Designing a minibinder for a DUF6702 family protein

The surface this binder covers is a set of strands and neighboring loops on a DUF6702 family protein from Reichenbachiella sp., where exposed hydrophobic side chains lie among charged and polar ones. The binder, 65 residues long, meets it with helices 3 and 4. All structures here are computed models of the complex, and all binding outcomes are predicted from them rather than measured.

Target sequence: MNLKVLFVLIGCIWGQHALGHELNFGLFDLYEKENLFYMEIRLDKVNTLKAIGIDDYSQNIQSLQCELTEYLNENIELQINKMKTWLKYTEISSTEEVVVILAKVIVPHQPVSEIQIRNTILLSEVDTQTNIIKTYFHERNRSFRLNADRTSTLIKY

Starting binder: MEEYKAVFKQLMKKGQYDEAEKYFEEVMKGFKKREIIQMLLEVAKEANEDELNKLVDLLKKYIDQ

Backbone model:
């Protein structure tokens, strides 16, 4: 028997499925590969579905690609070397608890000298949301914490 | 949990990241994945950049299970 089907049946009976243990985080890996820029995003599934207006957790996450991509572009303002970018999804998947999104960062590829990012993902849903940006440029890993008190950062290389 | 968090934070602040990870994995064996992730996020709220780099790797380890 499929574990997902069993869970859905139990959840409908108890009415606590949407009240699970939400994780108030976002992880944002920003990197380059084969002369393209990418962002790999990990978000709490329940909070993300709420933010895009979805109440049905059984809905196929891949059918929400447009909604998720629009939400990401509305809440992430990213510039690389002062050039504005936008995100184009490539893959969306989820576990029971986490949505994973791989996006291309649309911008001409140049060696990175600076990154400006404003990130408001899930801040409207959760006051304590913590969004962590990790960058992988110039063989250096750097991490930055953003939240309601600090929604943007400028990273120079 | 608070006692384990304090020791883990102390090791992280000393830059003993391998020791901190070994300690963390040992003492978290009895905890649920969500509890482990939540504890890491609480530590991450006070972390400096080097600590945060390590914490992201640990977070992804438990998130991606």
């Amino acid at each position: 028997m499929n574990l997902k089907v069993l869970f859905v049946l139990i959840g409908c009976i108890w009415g606590q499925h949407a009240l699970g243990h939400e994780l108030n985080f976002g992880l944002f890996d920003l990197y380059e590969k084969e002369n393209l820029f990418y962002m790999e995003i990990r978000l709490d599934k329940v909070n993300t579905l709420k933010a895009i207006g979805i109440d049905d957790y059984s809905q196929n996450i891949q059918s929400l690609q447009c909604e998720l991509t629009e939400y990401l572009n509305e809440n992430i303002e990213l510039q690389i070397n002062k050039m504005k970018t936008w995100l184009k999804y490539t893959e969306i998947s989820s576990t029971e608890e986490v949505v994973v999104i791989l996006a291309k960062v649309i911008v001409p590829h140049q060696p990175v000298s600076e990154i400006q990012i404003r990130n408001t993902i899930l801040l409207s849903e959760v006051d304590t949301q913590t969004n962590i940006i990790k960058t992988y440029f110039h063989e250096r890993n750097r991490s930055f914490r953003l939240n309601a008190d600090r929604t943007s950062t400028l990273i120079k290389y | 949990m608070e006692e384990y968090k304090a020791v883990f934070k102390q090791l992280m602040k000393k830059g003993q990241y391998d020791e901190a990870e070994k300690y963390f994995e040992e003492v978290m064996k009895g905890f649920k994945k969500r509890e482990i992730i939540q504890m890491l996020l609480e530590v991450a709220k006070e972390a400096n950049e080097d600590e945060l780099n390590k914490l992201v790797d640990l977070l992804k380890k438990y998130i991606d299970q």

Each round makes its swaps in the template, the best design so far, which at first is the starting binder.

What happens with E46T in helix 3 and N53F, Y62I and I63V in helix 4? Predicted affinity is far lower. F53 lies against target K134, N141 and S143 but gives up the side-chain hydrogen bonds of asparagine. V63 still touches target F25 and V98, while T46 and I62 have no steady partner. Elsewhere, binder R34 loses its salt bridge to target E97. No single swap can be blamed.

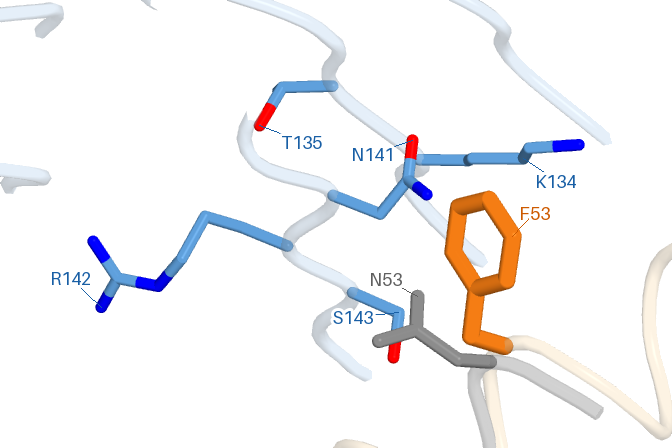
N53F near target K134, N141 and S143, with the old side chain gray, the new one orange and target residues blue. The close-ups each come from a single predicted structure, whose polar contacts are dashed; the text follows the consensus of the predictions, so the two can differ.

How does the template respond to I37L in helix 3 with N53R, V56I and K60Y in helix 4? The set is predicted to be very harmful, and the binder shifts. L37 adds contact with target F25, but R53 keeps only target N141, and I56 trades target K134 for S143. Y60 loses the lysine's salt bridge to target D29, and binder D57 loses its own to target K134. The lost polar links probably outweigh the new packing.

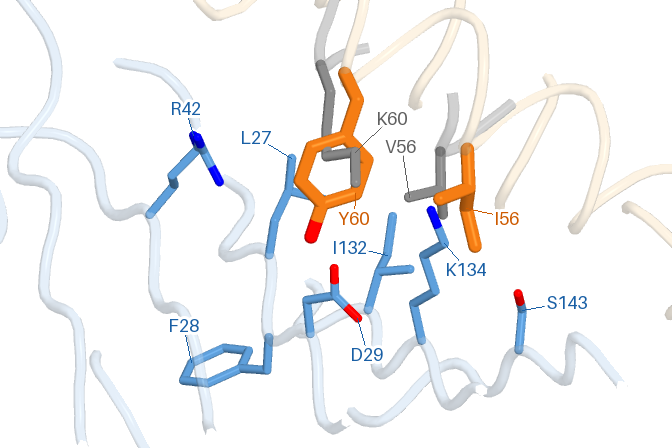
K60Y and V56I with target L27, D29, R42, I132 and K134.

Do Q16K, in a loop, and E19K, in helix 2, make a difference? They are predicted to be harmless but bring no gain, so the template stays. Neither position has steady contact with the target before or after, suggesting that the added positive charge is too distant to matter.

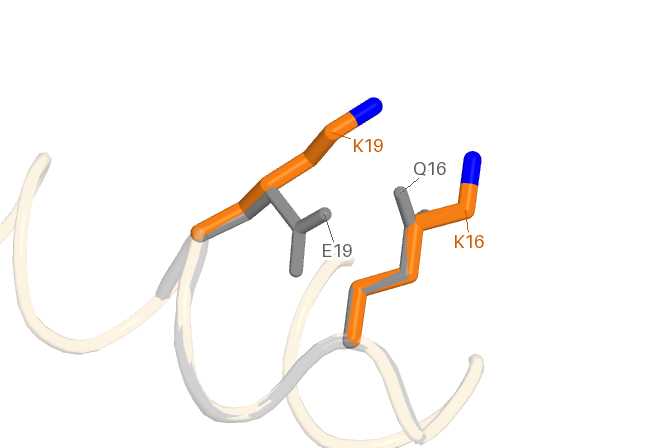
Q16K and E19K, with the old binder laid onto the new pose and no target residue close enough to draw.

What follows from V56Q and K60N in helix 4? Predicted affinity falls sharply. Both new amides hydrogen-bond to target D29, but the lysine's salt bridge to that residue is gone, as are its contacts with target L27, R42 and Y136. A short neutral side chain may be a poor substitute for lysine's reach and charge, though Q56 could share the blame.

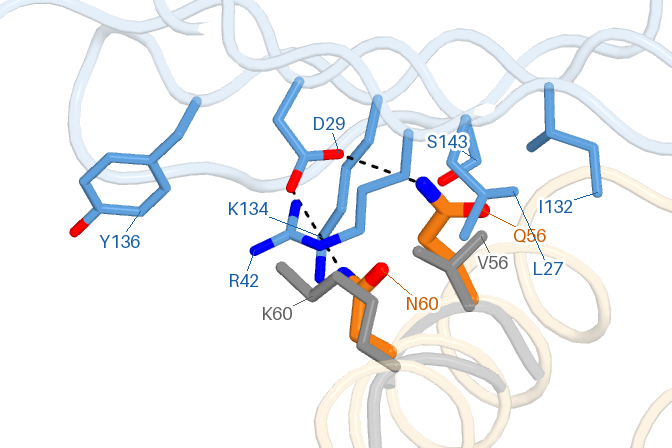
V56Q and K60N among target L27, D29, R42 and K134.

How do A44L and E46S, at the end of helix 3, fare? Predicted affinity is about the same, and they are not kept. L44 retains the backbone hydrogen bond to target R145 and adds packing against it and target I132, while S46 drops a marginal contact. Binder L52 loses touch with target I132, so the packing may simply be redistributed.

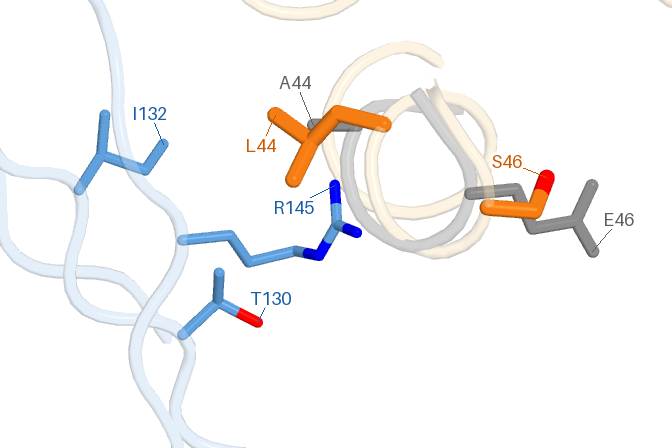
A44L and E46S beside target T130, I132 and R145.

And A47M, in the loop before helix 4, with E49P in that helix? The pair is predicted to be roughly neutral, leaving the template in place. The backbone hydrogen bonds from binder positions 44, 45 and 47 to target R145 disappear, as does the salt bridge from E49 to target R142. The contacts do not explain why this costs so little.

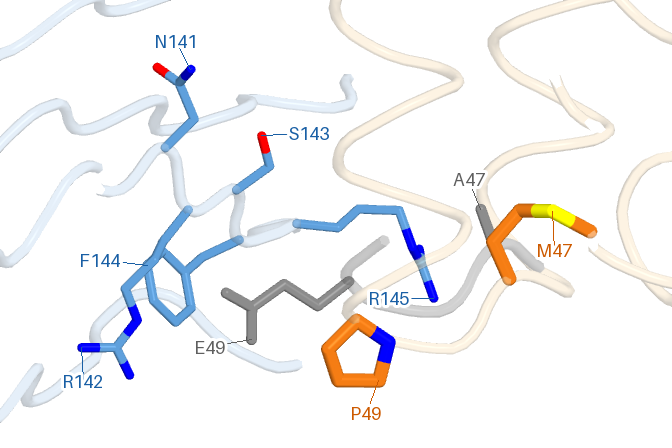
E49P and A47M near target R142, S143 and R145.

What does N53F do when paired with V56G? Predicted affinity is higher, and this design becomes the template. In place of asparagine's side-chain hydrogen bonds, F53 spreads across target K134, Y136, N141, R142 and S143, with backbone hydrogen bonds to K134 and S143. G56 gives up valine's packing against target I132 and K134. Since N53F also appeared in the first round, with valine at 56, removing that side chain a turn away may help the ring settle. That round's other swaps leave this uncertain.

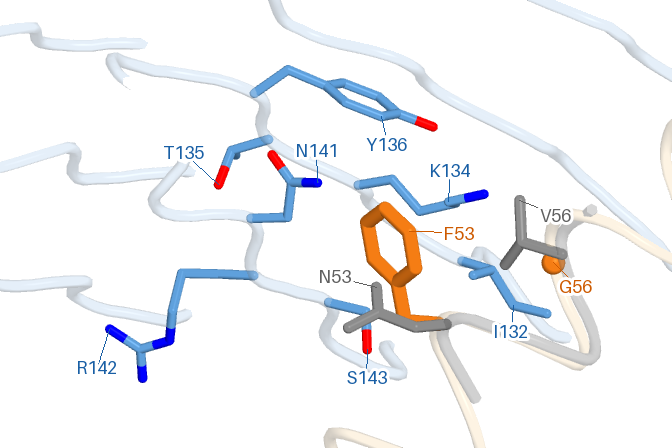
N53F and V56G with target I132, K134, Y136, N141 and S143.

What comes of I37M and L41N in helix 3? They are predicted to be very harmful. Position 37 moves from hydrophobic target L23 to E22, and N41 sets a polar amide against target F25, where leucine lay before. Binder R34 and I63 also lose touch with target L23 and F25, respectively. This patch seems to prefer nonpolar partners.

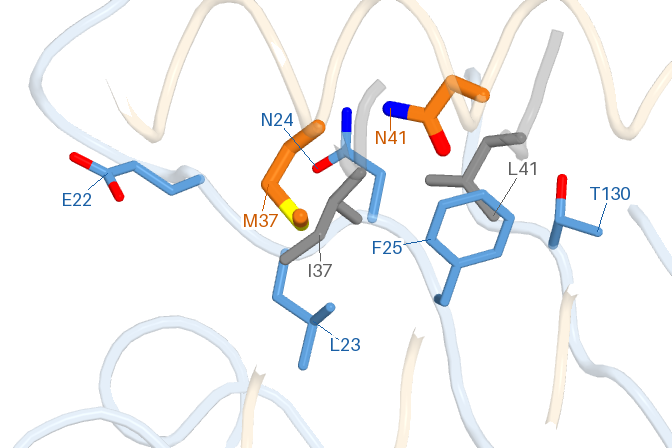
L41N and I37M facing target E22, L23 and F25.

How about K33S and I37V in helix 3, with L52V and K60H in helix 4? Predicted affinity is lower. S33 loses a salt bridge to target E97, and the shorter V52 no longer reaches target F144. H60 replaces the salt bridge to target D29 with a hydrogen bond, while V37 stays on target L23. Several modest losses may add up.

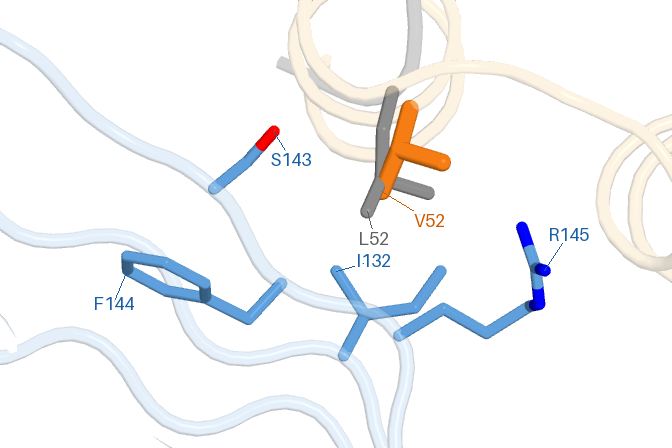
L52V beside target I132, S143, F144 and R145.

What is the effect of K32A, in a loop, and R34E, in helix 3? The pair is predicted to be harmful. Position 32 has no steady contact either way, but R34 rests against target H21 and L23, and E34 leaves both. Charge reversal near acidic target E97 is a plausible cause, as is the shorter reach.

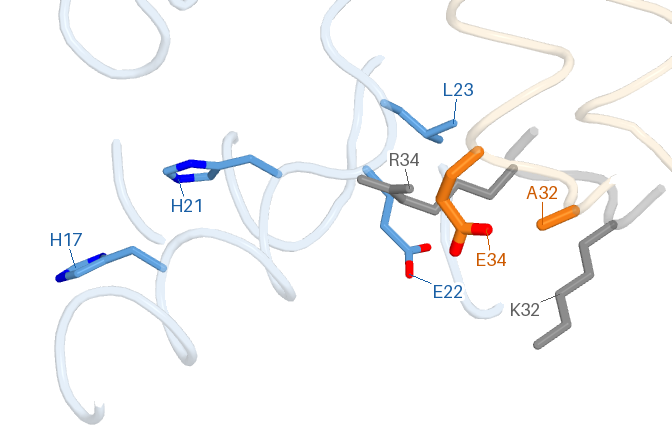
R34E and K32A with target H21, E22 and L23.

Where do K45R in helix 3 and L52A, F53Y and D57S in helix 4 lead? Predicted affinity is far lower, and the binder cannot be placed reliably, so its new contacts are unknown. In the template, K45 bonds through its backbone to target R145, L52 and F53 cover the strands around target S143, and D57 pairs with target K134. Trimming L52 and neutralizing D57 plausibly undermine that grip.

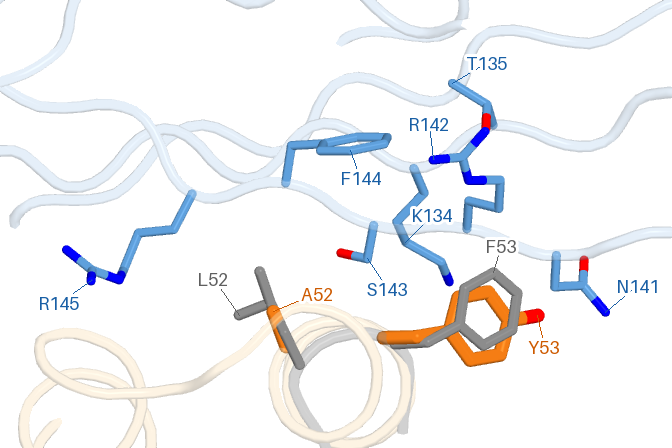
F53Y and L52A near target K134, N141, S143 and F144.

What about E49D with K60S? Predicted affinity drops steeply, and the modeled placement is too uncertain to read. The template has salt bridges from E49 to target R142 and from K60 to target D29. Aspartate shortens the first side chain and serine removes the second's charge, which may loosen both ends of helix 4.

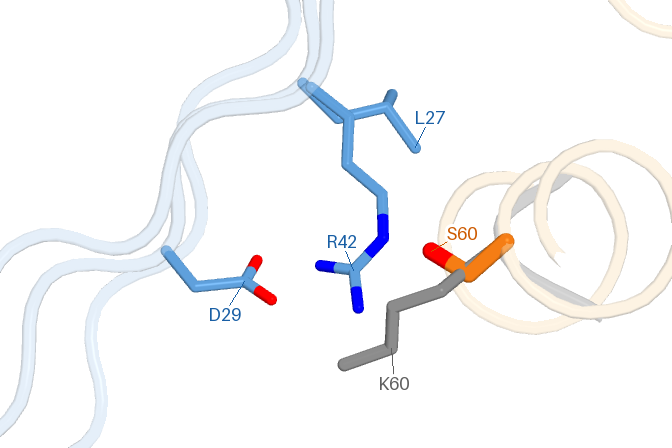
K60S by target L27, D29 and R42, with the variant laid onto the template's pose.

How does the design fare with K33L, K45I, F53A and D57F? These are predicted to be very harmful, and no dependable arrangement of the complex emerges. A53 lacks the ring that covered target K134, Y136 and N141, while L33 and F57 cannot form the former salt bridges to target E97 and K134. K45 bonded through its backbone, so its replacement may matter less.

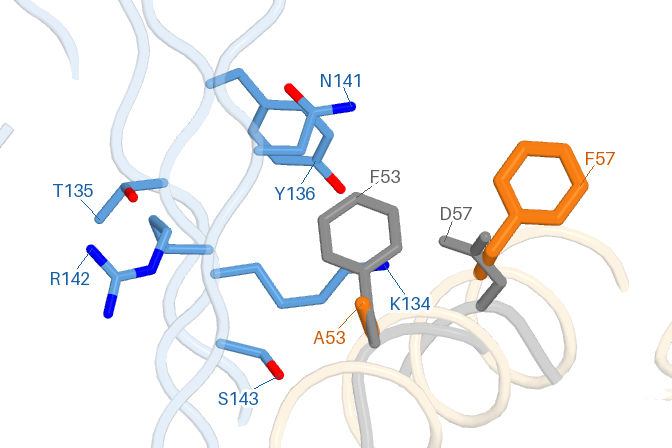
F53A and D57F near target K134, Y136 and N141, with the variant laid onto the template's pose.

What results from K13R in helix 1, I36A and L41V in helix 3, and I63V in helix 4? The set is predicted to be helpful and becomes the template. Positions 13 and 36 have no steady target contact. Both valines keep a nonpolar surface against target F25, which binder L59 now joins. V63 leaves target L27, retains V98 and gains a backbone hydrogen bond to T95. Binder K60 pairs with target E40 instead of D29. A better fit around target F25 is possible, but no swap is isolated.

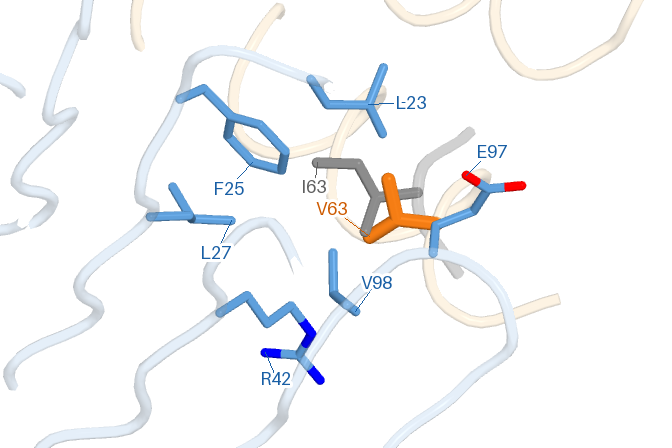
I63V among target F25, L27, R42 and V98.

What if V41L, A44M and K45E in helix 3 join D64V in helix 4? Predicted affinity is much lower. L41 still meets target F25, M44 reaches target I132, and V64 touches target F25, R42 and V98. However, the salt bridge from D64 to target R42 goes, along with the backbone hydrogen bonds to target R145. Losing those hydrogen bonds was tolerated earlier, so the charge changes or added bulk may matter more.

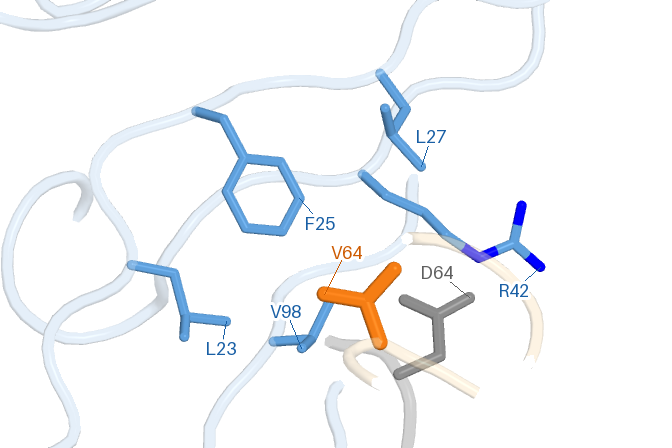
D64V near target F25, R42 and V98, with the old binder laid onto the new pose.

How do R34E and D64N work out together? They are predicted to be harmful. E34 keeps contact with target H21 but loses target L23 and the salt bridge to E97. N64 gives up the bridge to target R42 and only grazes target T95 and V98. Both swaps remove a complementary charge, which probably accounts for the decline.

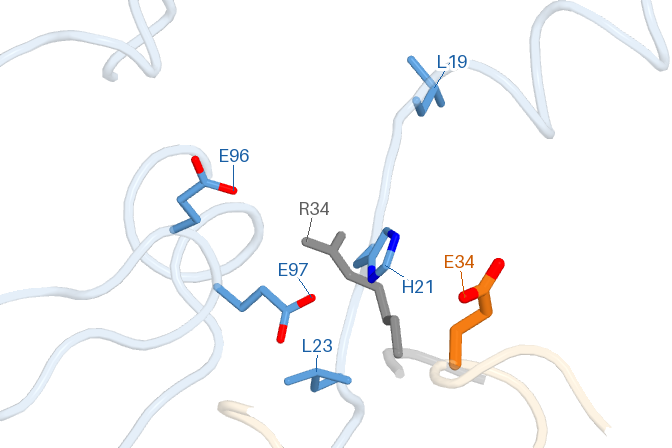
R34E with target H21, L23, E96 and E97.

What do E49D and L59M in helix 4 bring? Predicted affinity is lower. M59 extends from target F25 to L27 and I132, but D49 keeps only a backbone hydrogen bond to target S143, losing glutamate's packing and its salt bridge to target R142. Shorter reach may be the cause, although E49P was tolerated in an earlier template and methionine could contribute.

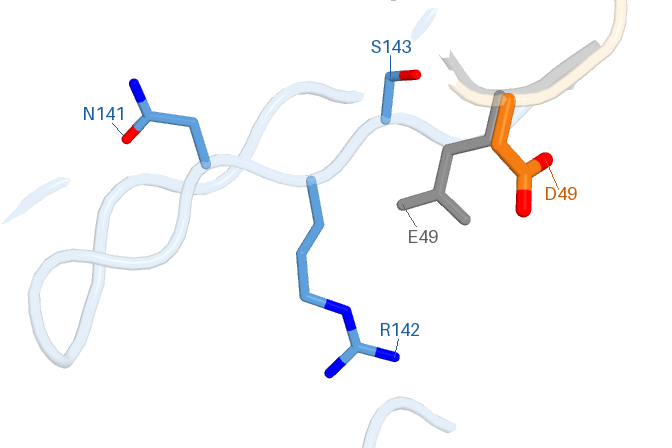
E49D beside target N141, R142 and S143.

The best design overall carries N53F and V56G, together with K13R, I36A, L41V and I63V, and its predicted affinity is far higher than that of the starting binder. Its interface is modeled with confidence.

Final binder: MEEYKAVFKQLMRKGQYDEAEKYFEEVMKGFKKREAIQMLVEVAKEANEDELFKLGDLLKKYVDQ

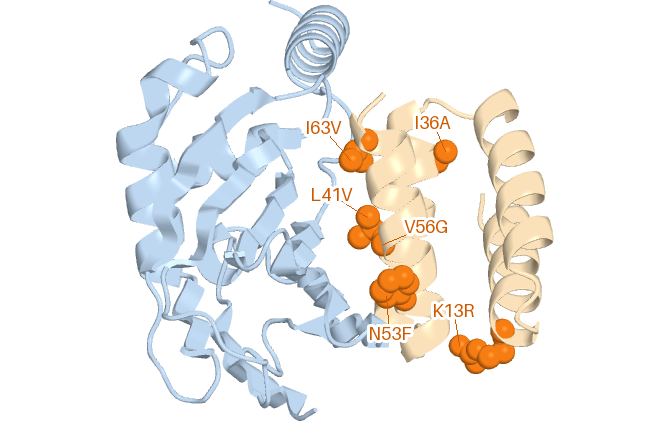
The whole final complex, with the target pale blue, the binder pale orange and side chains that differ from the start as orange spheres.

The predictions favor a binder that covers two patches with nonpolar side chains. On one, binder L52 lies against target I132 and F144, and F53 spans target K134, Y136 and N141, with glycine beside it at 56. On the other, binder I37, V41, L59 and V63 cover target L23, F25 and V98. Complementary charges surround them: binder R34 with target E97, E49 with target R142, D57 with target K134, K60 with target E40 or D29, and D64 with target R42.

The predictions disfavor designs that make position 34 acidic or 41 polar, shrink L52, shorten E49 to aspartate, or remove the charge at 57, 60 or 64. All these swaps came with others, so the advice depends on context, as N53F and I63V show by appearing in both losing and winning sets. In these models, extra hydrophobic contact does not pay when it comes at the cost of the surrounding salt bridges.